# Tuning a nanobody against a bacterial ferredoxin

The surface this nanobody covers on its target, a bacterial ferredoxin, is built mostly from short helices and the loops beside them. It combines exposed hydrophobic side chains with many acidic ones. Every structure and every effect of a mutation described here is a computational prediction, not a measurement.

The target sequence: MMKMPMSDDDFEIYPENVPGKYFVKNLCIDCQLCADIAPKNFACNEDEEYHYVIKQPENAEEEAQVIEALEYCPTESIDIFNDEIE

The starting nanobody, 120 residues long: QVQLQESGGGLVQAGGSLRLSCAASGRLSSNALMAWFRQTPGKEREFVAAIIMIDGRTLYADSVKGRLTISRGNAKNTVSLQMNVLKPDDTAVYYCAAKERRRYRSYTYWGQGTQVTVSS

Folding the sequences together gives this model.
């Protein structure tokens, strides 16, 4: 069986991502799940059919929602900018 | 350790149907995401469908919406992919995959794959 995991080193990010801890890589399939889970933090570019971070989380509730969206993203498109917290 | 086992692949004529199943052995967390991917030779593995095991929410690639349906099976940690109105373009090896909620957000468990062949 062949396994083809995504590389953390080879990605581009969508231009609409607001700068900050979280971002969406150009692997999004526009499934709407992230906006359903964290509606304050993700928005859709309907013309190009992807989602991006429109607002970084501002409190613990939003942070938990963004992390949940990241964990459930089916194409692993949502990621955290290089933060090595133990 | 979790092992995934696919079943249900085979040869079918265009317009036909197949039902794939995937069973997980071992302990998979209740909030796992289980998914189907497919791959044709020479191309990258393509996402097909996923289901959030705890609440049953489903996700689909646009190319399969309305024809393929993912669902939870009767047994715990079992998923099915009902494939209707099959087209030659659906020919691929179909893989079951699972990921648990973790700091590393990758699919960590993969099945061996099952061949689906749709003849014209």
């Amino acid at each position: 069986m062949m396994k083809m995991p995504m590389s953390d080193d080879d990605f581009e990010i969508y231009p609409e991502n607001v700068p900050g801890k979280y971002f969406v890589k150009n692997l999004c399939i526009d499934c709407q799940l992230c906006a359903d889970i964290a509606p304050k933090n993700f928005a859709c570019n309907e013309d190009e059919e992807y989602h991006y971070v429109i607002k970084q989380p501002e409190n613990a509730e939003e942070e938990a929602q963004v992390i949940e969206a990241l964990e459930y993203c089916p194409t692993e498109s949502i990621d955290i900018f290089n933060d090595e917290i133990e | 350790q979790v092992q995934l086992q696919e079943s249900g692949g085979g040869l079918v004529q265009a317009g036909g149907s197949l039902r794939l199943s995937c069973a997980a052995s071992g302990r998979l967390s209740s909030n796992a995401l289980m998914a189907w991917f497919r791959q044709t030779p020479g191309k990258e593995r393509e996402f097909v469908a996923a289901i959030i095991m705890i609440d049953g929410r489903t996700l689909y690639a646009d190319s399969v919406k309305g024809r393929l349906t993912i669902s939870r099976g009767n047994a715990k940690n079992t998923v099915s992919l009902q494939m209707n109105v099959l087209k030659p373009d659906d020919t691929a090896v179909y893989y079951c995959a699972a990921k648990e909620r973790r700091r590393y957000r990758s699919y960590t468990y993969w099945g061996q794959g099952t061949q689906v062949t749709v003849s014209s």

Residues are numbered sequentially along each chain, not by an antibody scheme. Each variant is made from, and compared with, the template, meaning the best design so far. Both chains have a leucine at position 33, so ownership matters whenever L33 comes up.

## CDR1 and the far end of CDR3

What happens with L33->Q + R105->V in the starting nanobody? The pair is expected to reduce affinity. The binder's L33, in CDR1, originally rests against the target's Y72, while R105 in CDR3 lies against target L70 and forms a salt bridge with target D79.

The variant cannot be placed on the target with confidence. Glutamine makes a hydrophobic contact polar and valine removes a charge, so either could be responsible. The starting design remains the template.

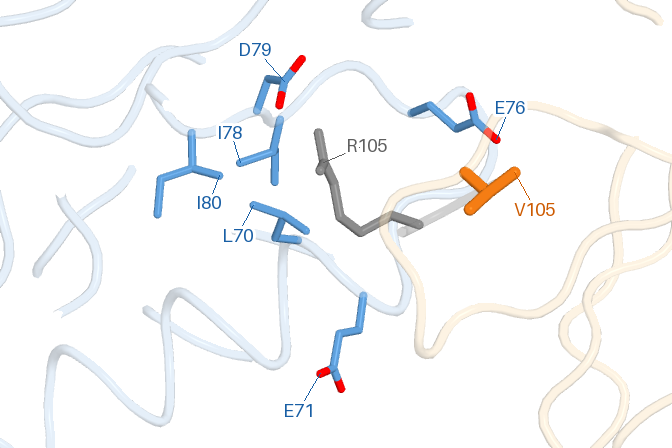
The R105->V site near target L70, E76 and D79, with the old side chain in gray, the new one in orange and target residues in blue. Each close-up shows one of several predicted models, with close polar atoms joined by dashes; a bond that most other predictions lack is treated as absent in the text.

How does S106->R fare, one step along CDR3? It is predicted to improve binding. The serine only grazes the target's E76, whereas arginine lies against it and reaches target D79 to form a salt bridge.

The new charge also comes close to the target's K25, but pairing with an acid appears to outweigh that repulsion. This variant becomes the template.

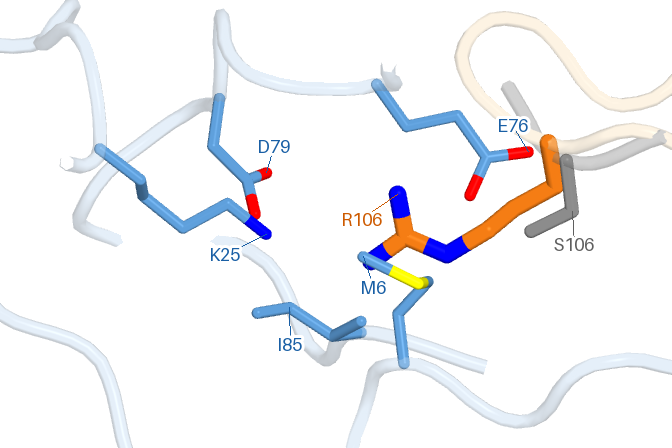
S106->R, shown with target K25, E76 and D79.

What about L33->F in the binder's CDR1? This mutation is predicted to be severely damaging. Leucine sits against the target's Y72, and with phenylalanine no reliable binding arrangement emerges.

An aromatic ring might seem a natural partner for tyrosine, but it is larger and more rigid than leucine. The site probably depends on shape as well as hydrophobicity, and the leucine stays.

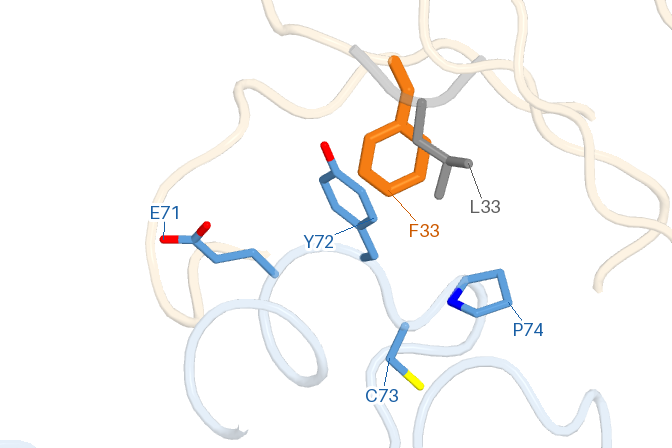
L33->F on the binder, beside target E71, Y72, C73 and P74.

Where does R106->N lead? It is predicted to impair binding. Asparagine still lies against the target's E76 and adds a hydrogen bond to it, and the unfavorable approach to target K25 disappears. However, the salt bridge with target D79 goes too.

Together with the original serine, this suggests that a long, positive side chain suits this acidic spot better than a short, neutral one. The template keeps R106.

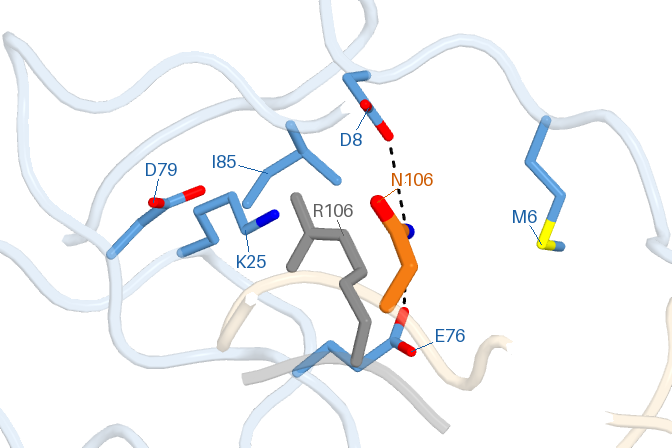
R106->N, with target D8, K25, E76 and D79 around it.

## CDR2 and CDR3 at the acidic patches

What does R57->W + R105->A do? The combination is expected to reduce affinity sharply. In the template, R57 of CDR2 lies along the target's L33 and D36, forming a salt bridge with the latter. The binder's R105 makes a similar arrangement with target L70 and D79.

Each arginine thus offers a carbon stem to a leucine and a charged tip to an aspartate. Neither tryptophan nor alanine can do both jobs, and the modelled complex becomes uncertain. The loss cannot be assigned to either mutation alone, and neither is kept.

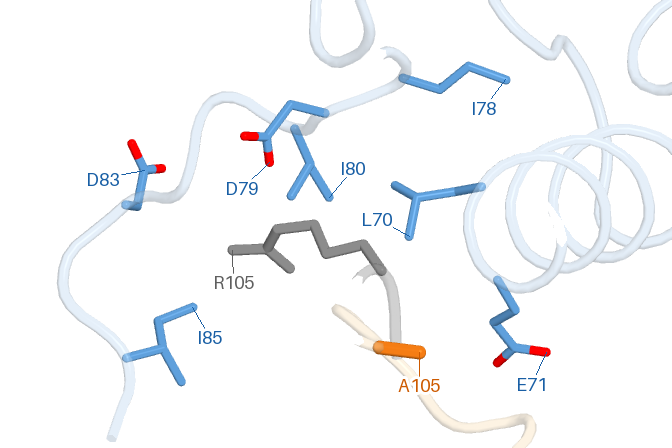
The R105->A site, facing target L70, E71 and D79.

And Y104->G, in the middle of CDR3? It is predicted to be highly beneficial. The tyrosine has no consistent partner on the target, and the glycine only brushes target L70, E71 and I85.

The neighboring binder residues shift as well: R105 comes near the target's K25, while R106 moves away from K25 and gives up its salt bridge with target D79. These contacts do not explain so large a gain. Possibly, shedding an idle ring and freeing the backbone lets the loop settle more comfortably. G104 joins R106 in the template.

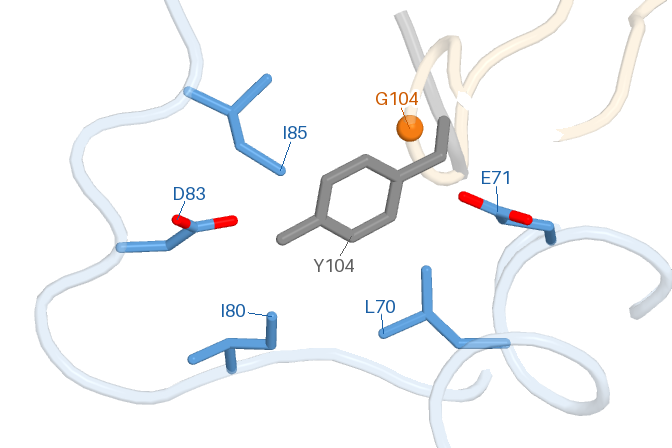
Y104->G, near target L70, E71 and I85.

What is the effect of Y107->D, also in CDR3? It is predicted to be strongly deleterious. The tyrosine rests on the target's P74 and E76 and hydrogen bonds to the backbone of P74, while its own backbone hydrogen bonds to E76.

Aspartate lacks the broad ring that suits a proline surface, and it would put a negative charge beside a glutamate. Both may contribute to the absence of a dependable modelled complex. Y107 is retained.

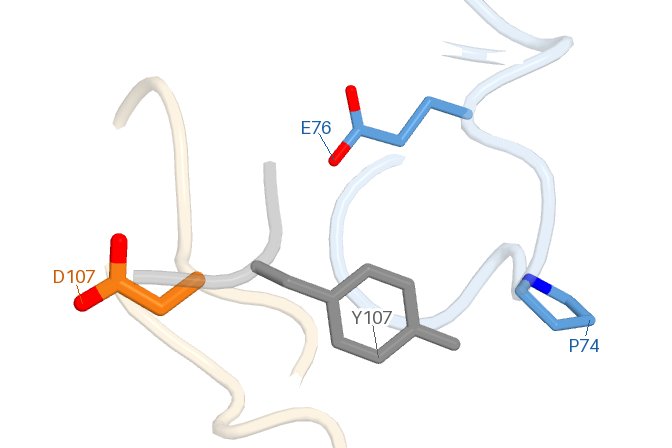
Y107->D, next to target P74 and E76.

How does R57->T + R105->K compare with the template? This pair is predicted to impair binding. Threonine at binder position 57 no longer holds on to the target, giving up arginine's contact with target L33 and its salt bridge with target D36.

Lysine at binder position 105 preserves more. It still lies against target L70, pairs with D79 and sits near K25, but it lacks arginine's hydrogen bond to the backbone of target E76. Both positions lose something, so their shares of the cost are unknown, and both arginines stay.

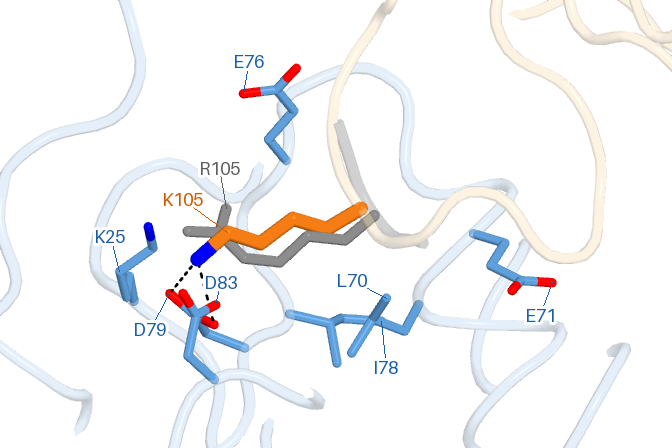
The R105->K site among target K25, L70, E76 and D79.

## Around the target's helices and proline loop

What follows from K99->N at the start of CDR3? A large drop in affinity is expected. The lysine lies against the target's E71 and Y72 and donates hydrogen bonds to the backbone of target E71 and C73, where a helix gives way to a loop.

Backbone carbonyls at the end of a helix are good partners for a positive group. Asparagine is neutral and probably too short to reach them, and the variant finds no convincing position on the target. K99 remains.

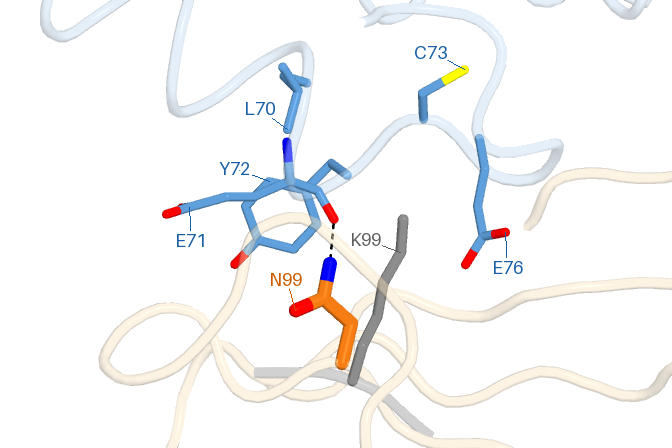
K99->N, with target E71, Y72 and C73.

What does R57->D do on its own in CDR2? It is predicted to be very damaging. Arginine's contact with the target's L33 and salt bridge with target D36 both vanish, and aspartate finds no lasting replacement, plausibly because D36 now repels it.

The disturbance spreads. The binder's L33 and K99 lose contact with target Y72, and binder R101 loses its salt bridge with target E71. This single mutation suggests that position 57 influences how the whole nanobody sits, and the template is unchanged.

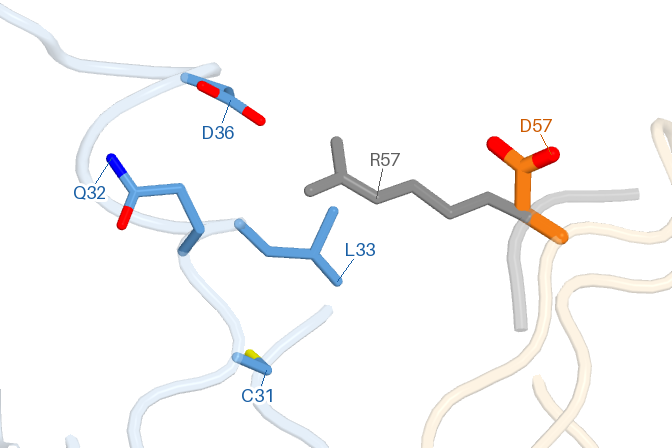
R57->D, opposite target Q32, L33 and D36.

How does the nanobody respond to A50->N in CDR2? The mutation is predicted to impair binding greatly. Alanine makes only glancing contact with the target's P74, yet with asparagine the complex can no longer be modelled reliably.

Such a light contact does not by itself account for the result. One reading is that there is little room here, since the binder's F47, L59 and Y107 also gather around that proline, and a larger polar group would intrude. The alanine is kept.

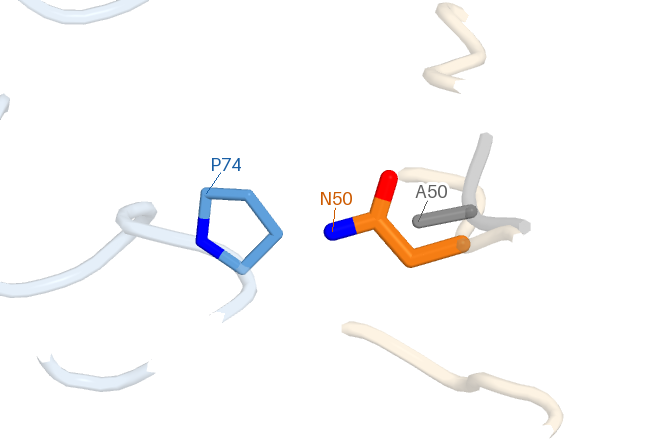
A50->N, beside target P74.

## CDR2 and CDR3 along the target's helices and beyond

What comes of D55->G + R102->G? Together they are predicted to be advantageous. Position 55 in CDR2 has no persistent target partner before or after. Position 102 in CDR3 hydrogen bonds to the target's E71 through its backbone, which glycine does just as arginine did.

The new feature is a backbone hydrogen bond from binder G104 to that same glutamate. A more flexible CDR3 may wrap around it more closely, and removing D55 may help near an acidic target, but the two mutations are not tested separately. Both enter the template.

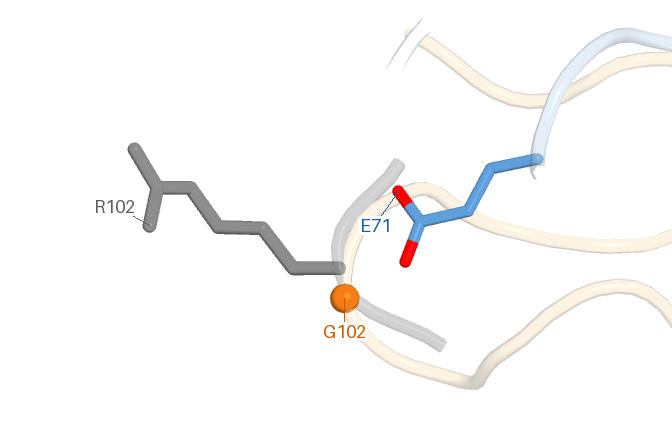
The R102->G site, with target E71.

What about G104->D in this template? It is expected to reduce affinity substantially. The glycine's backbone hydrogen bond to target E71 is lost, and aspartate makes no stable contact instead. Next door, binder R105 moves away from target K25 but also loses a salt bridge with target D8 and its hydrogen bond to the backbone of target E76.

Repulsion from E71 may contribute. Since glycine also outperforms the uncharged tyrosine here, the broader inference is that this part of the loop is best without a side chain. G104 stays.

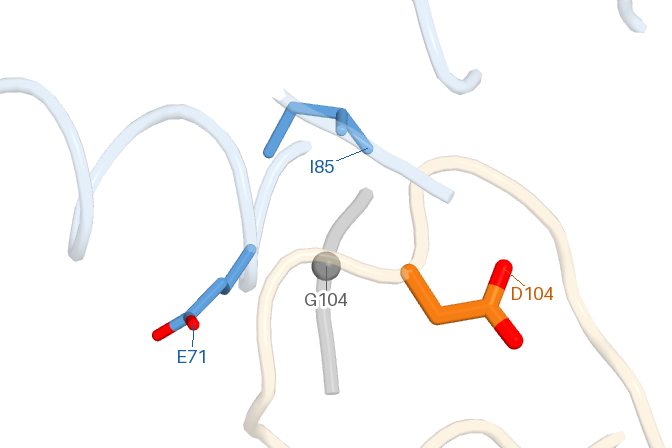
G104->D, near target E71 and I85.

How does R57->N + G102->R turn out? The pair is predicted to be markedly deleterious, and the nanobody's placement becomes uncertain. The template's contacts at these sites are those of R57 with target L33 and D36, and the backbone hydrogen bond from G102 to target E71.

Earlier templates make that hydrogen bond with arginine at 102, so suspicion falls mainly on the short, neutral asparagine at 57. This variant cannot separate the two, however, and neither is carried forward.

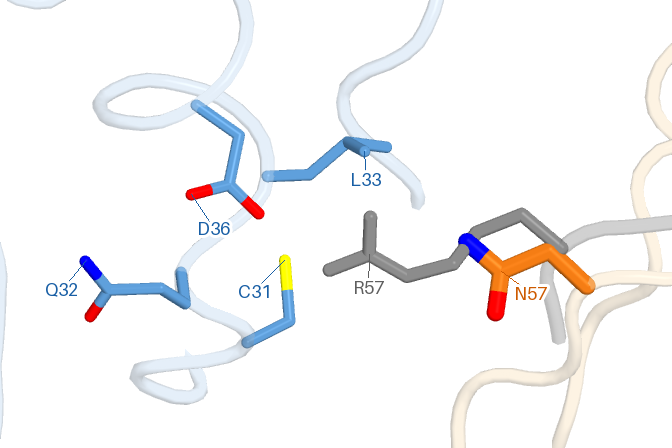
The R57->N site, facing target Q32, L33 and D36.

What does R101->H change in CDR3? It is predicted to impair binding. Arginine lies against the target's E68 and Y72 and forms a salt bridge with target E71. Histidine touches those same residues, but its link to E71 is an ordinary hydrogen bond.

Histidine is mostly uncharged at neutral pH, so the likely cost is the missing positive charge among these glutamates. The template keeps R101.

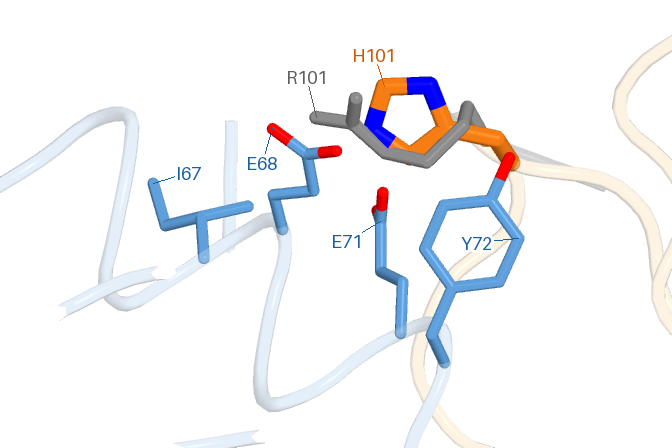
R101->H, with target E68, E71 and Y72.

And what of Y107->N? A steep loss of affinity is expected. Tyrosine's contacts and hydrogen bonds with the target's P74 and E76 give way to a complex with no well-defined arrangement.

Asparagine resembles aspartate in size but carries no charge, so repulsion is unlikely to be the whole explanation for the earlier result at this position. Both replacements lack tyrosine's ring and reach, which appear to be what matters. Y107 remains.

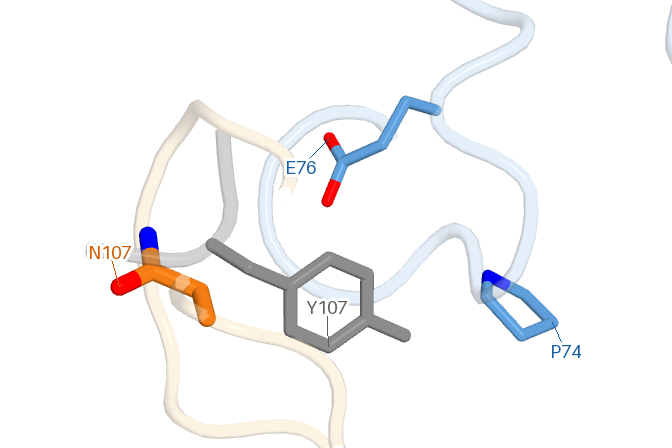
Y107->N, alongside target P74 and E76.

## The whole interface

The best design carries D55->G + R102->G + Y104->G + S106->R. It is predicted to bind far better than the starting nanobody, and its interface is modelled with confidence.

Its sequence: QVQLQESGGGLVQAGGSLRLSCAASGRLSSNALMAWFRQTPGKEREFVAAIIMIGGRTLYADSVKGRLTISRGNAKNTVSLQMNVLKPDDTAVYYCAAKERGRGRRYTYWGQGTQVTVSS

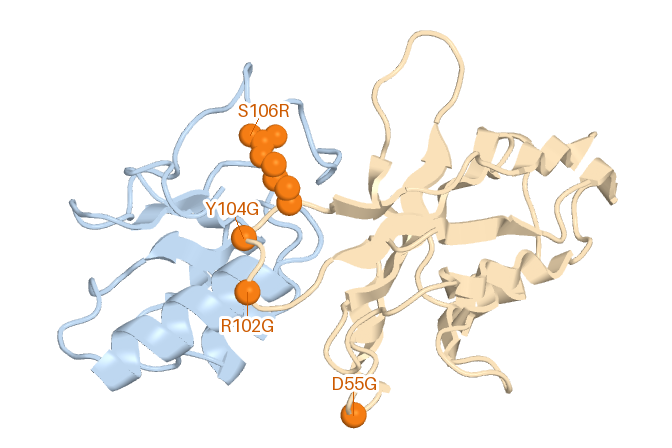
The whole final complex, with the target in pale blue, the binder in pale orange and side chains that differ from the start as orange spheres.

The predictions favor a closely fitted hydrophobic center over the target's Y72 and P74. On the binder, that means leucine at 33, a small residue at 50 and tyrosine at 107. Binder F47, I52 and L59 also contact this region and the target's nearby I29, C31 and L33, though they are not varied here.

Around that center, the predictions favor long, positive side chains. Binder R57 pairs with target D36, K99 reaches the backbone of target E71 and C73, and R101 pairs with E71. In the final model, binder R105 pairs with target D8 and D79, and R106 with target D8 and E86. Position 105 is only changed alongside others, so its individual importance is less certain.

Within CDR3, glycine is favored at 104, where the backbone meets target E71, while the glycines at 55 and 102 are supported only as a pair. The changes to avoid, by these predictions, are acidic residues at 57, 104 or 107, extra bulk at 33 or 50, and short neutral replacements for Y107 or for the positive side chains that reach the target.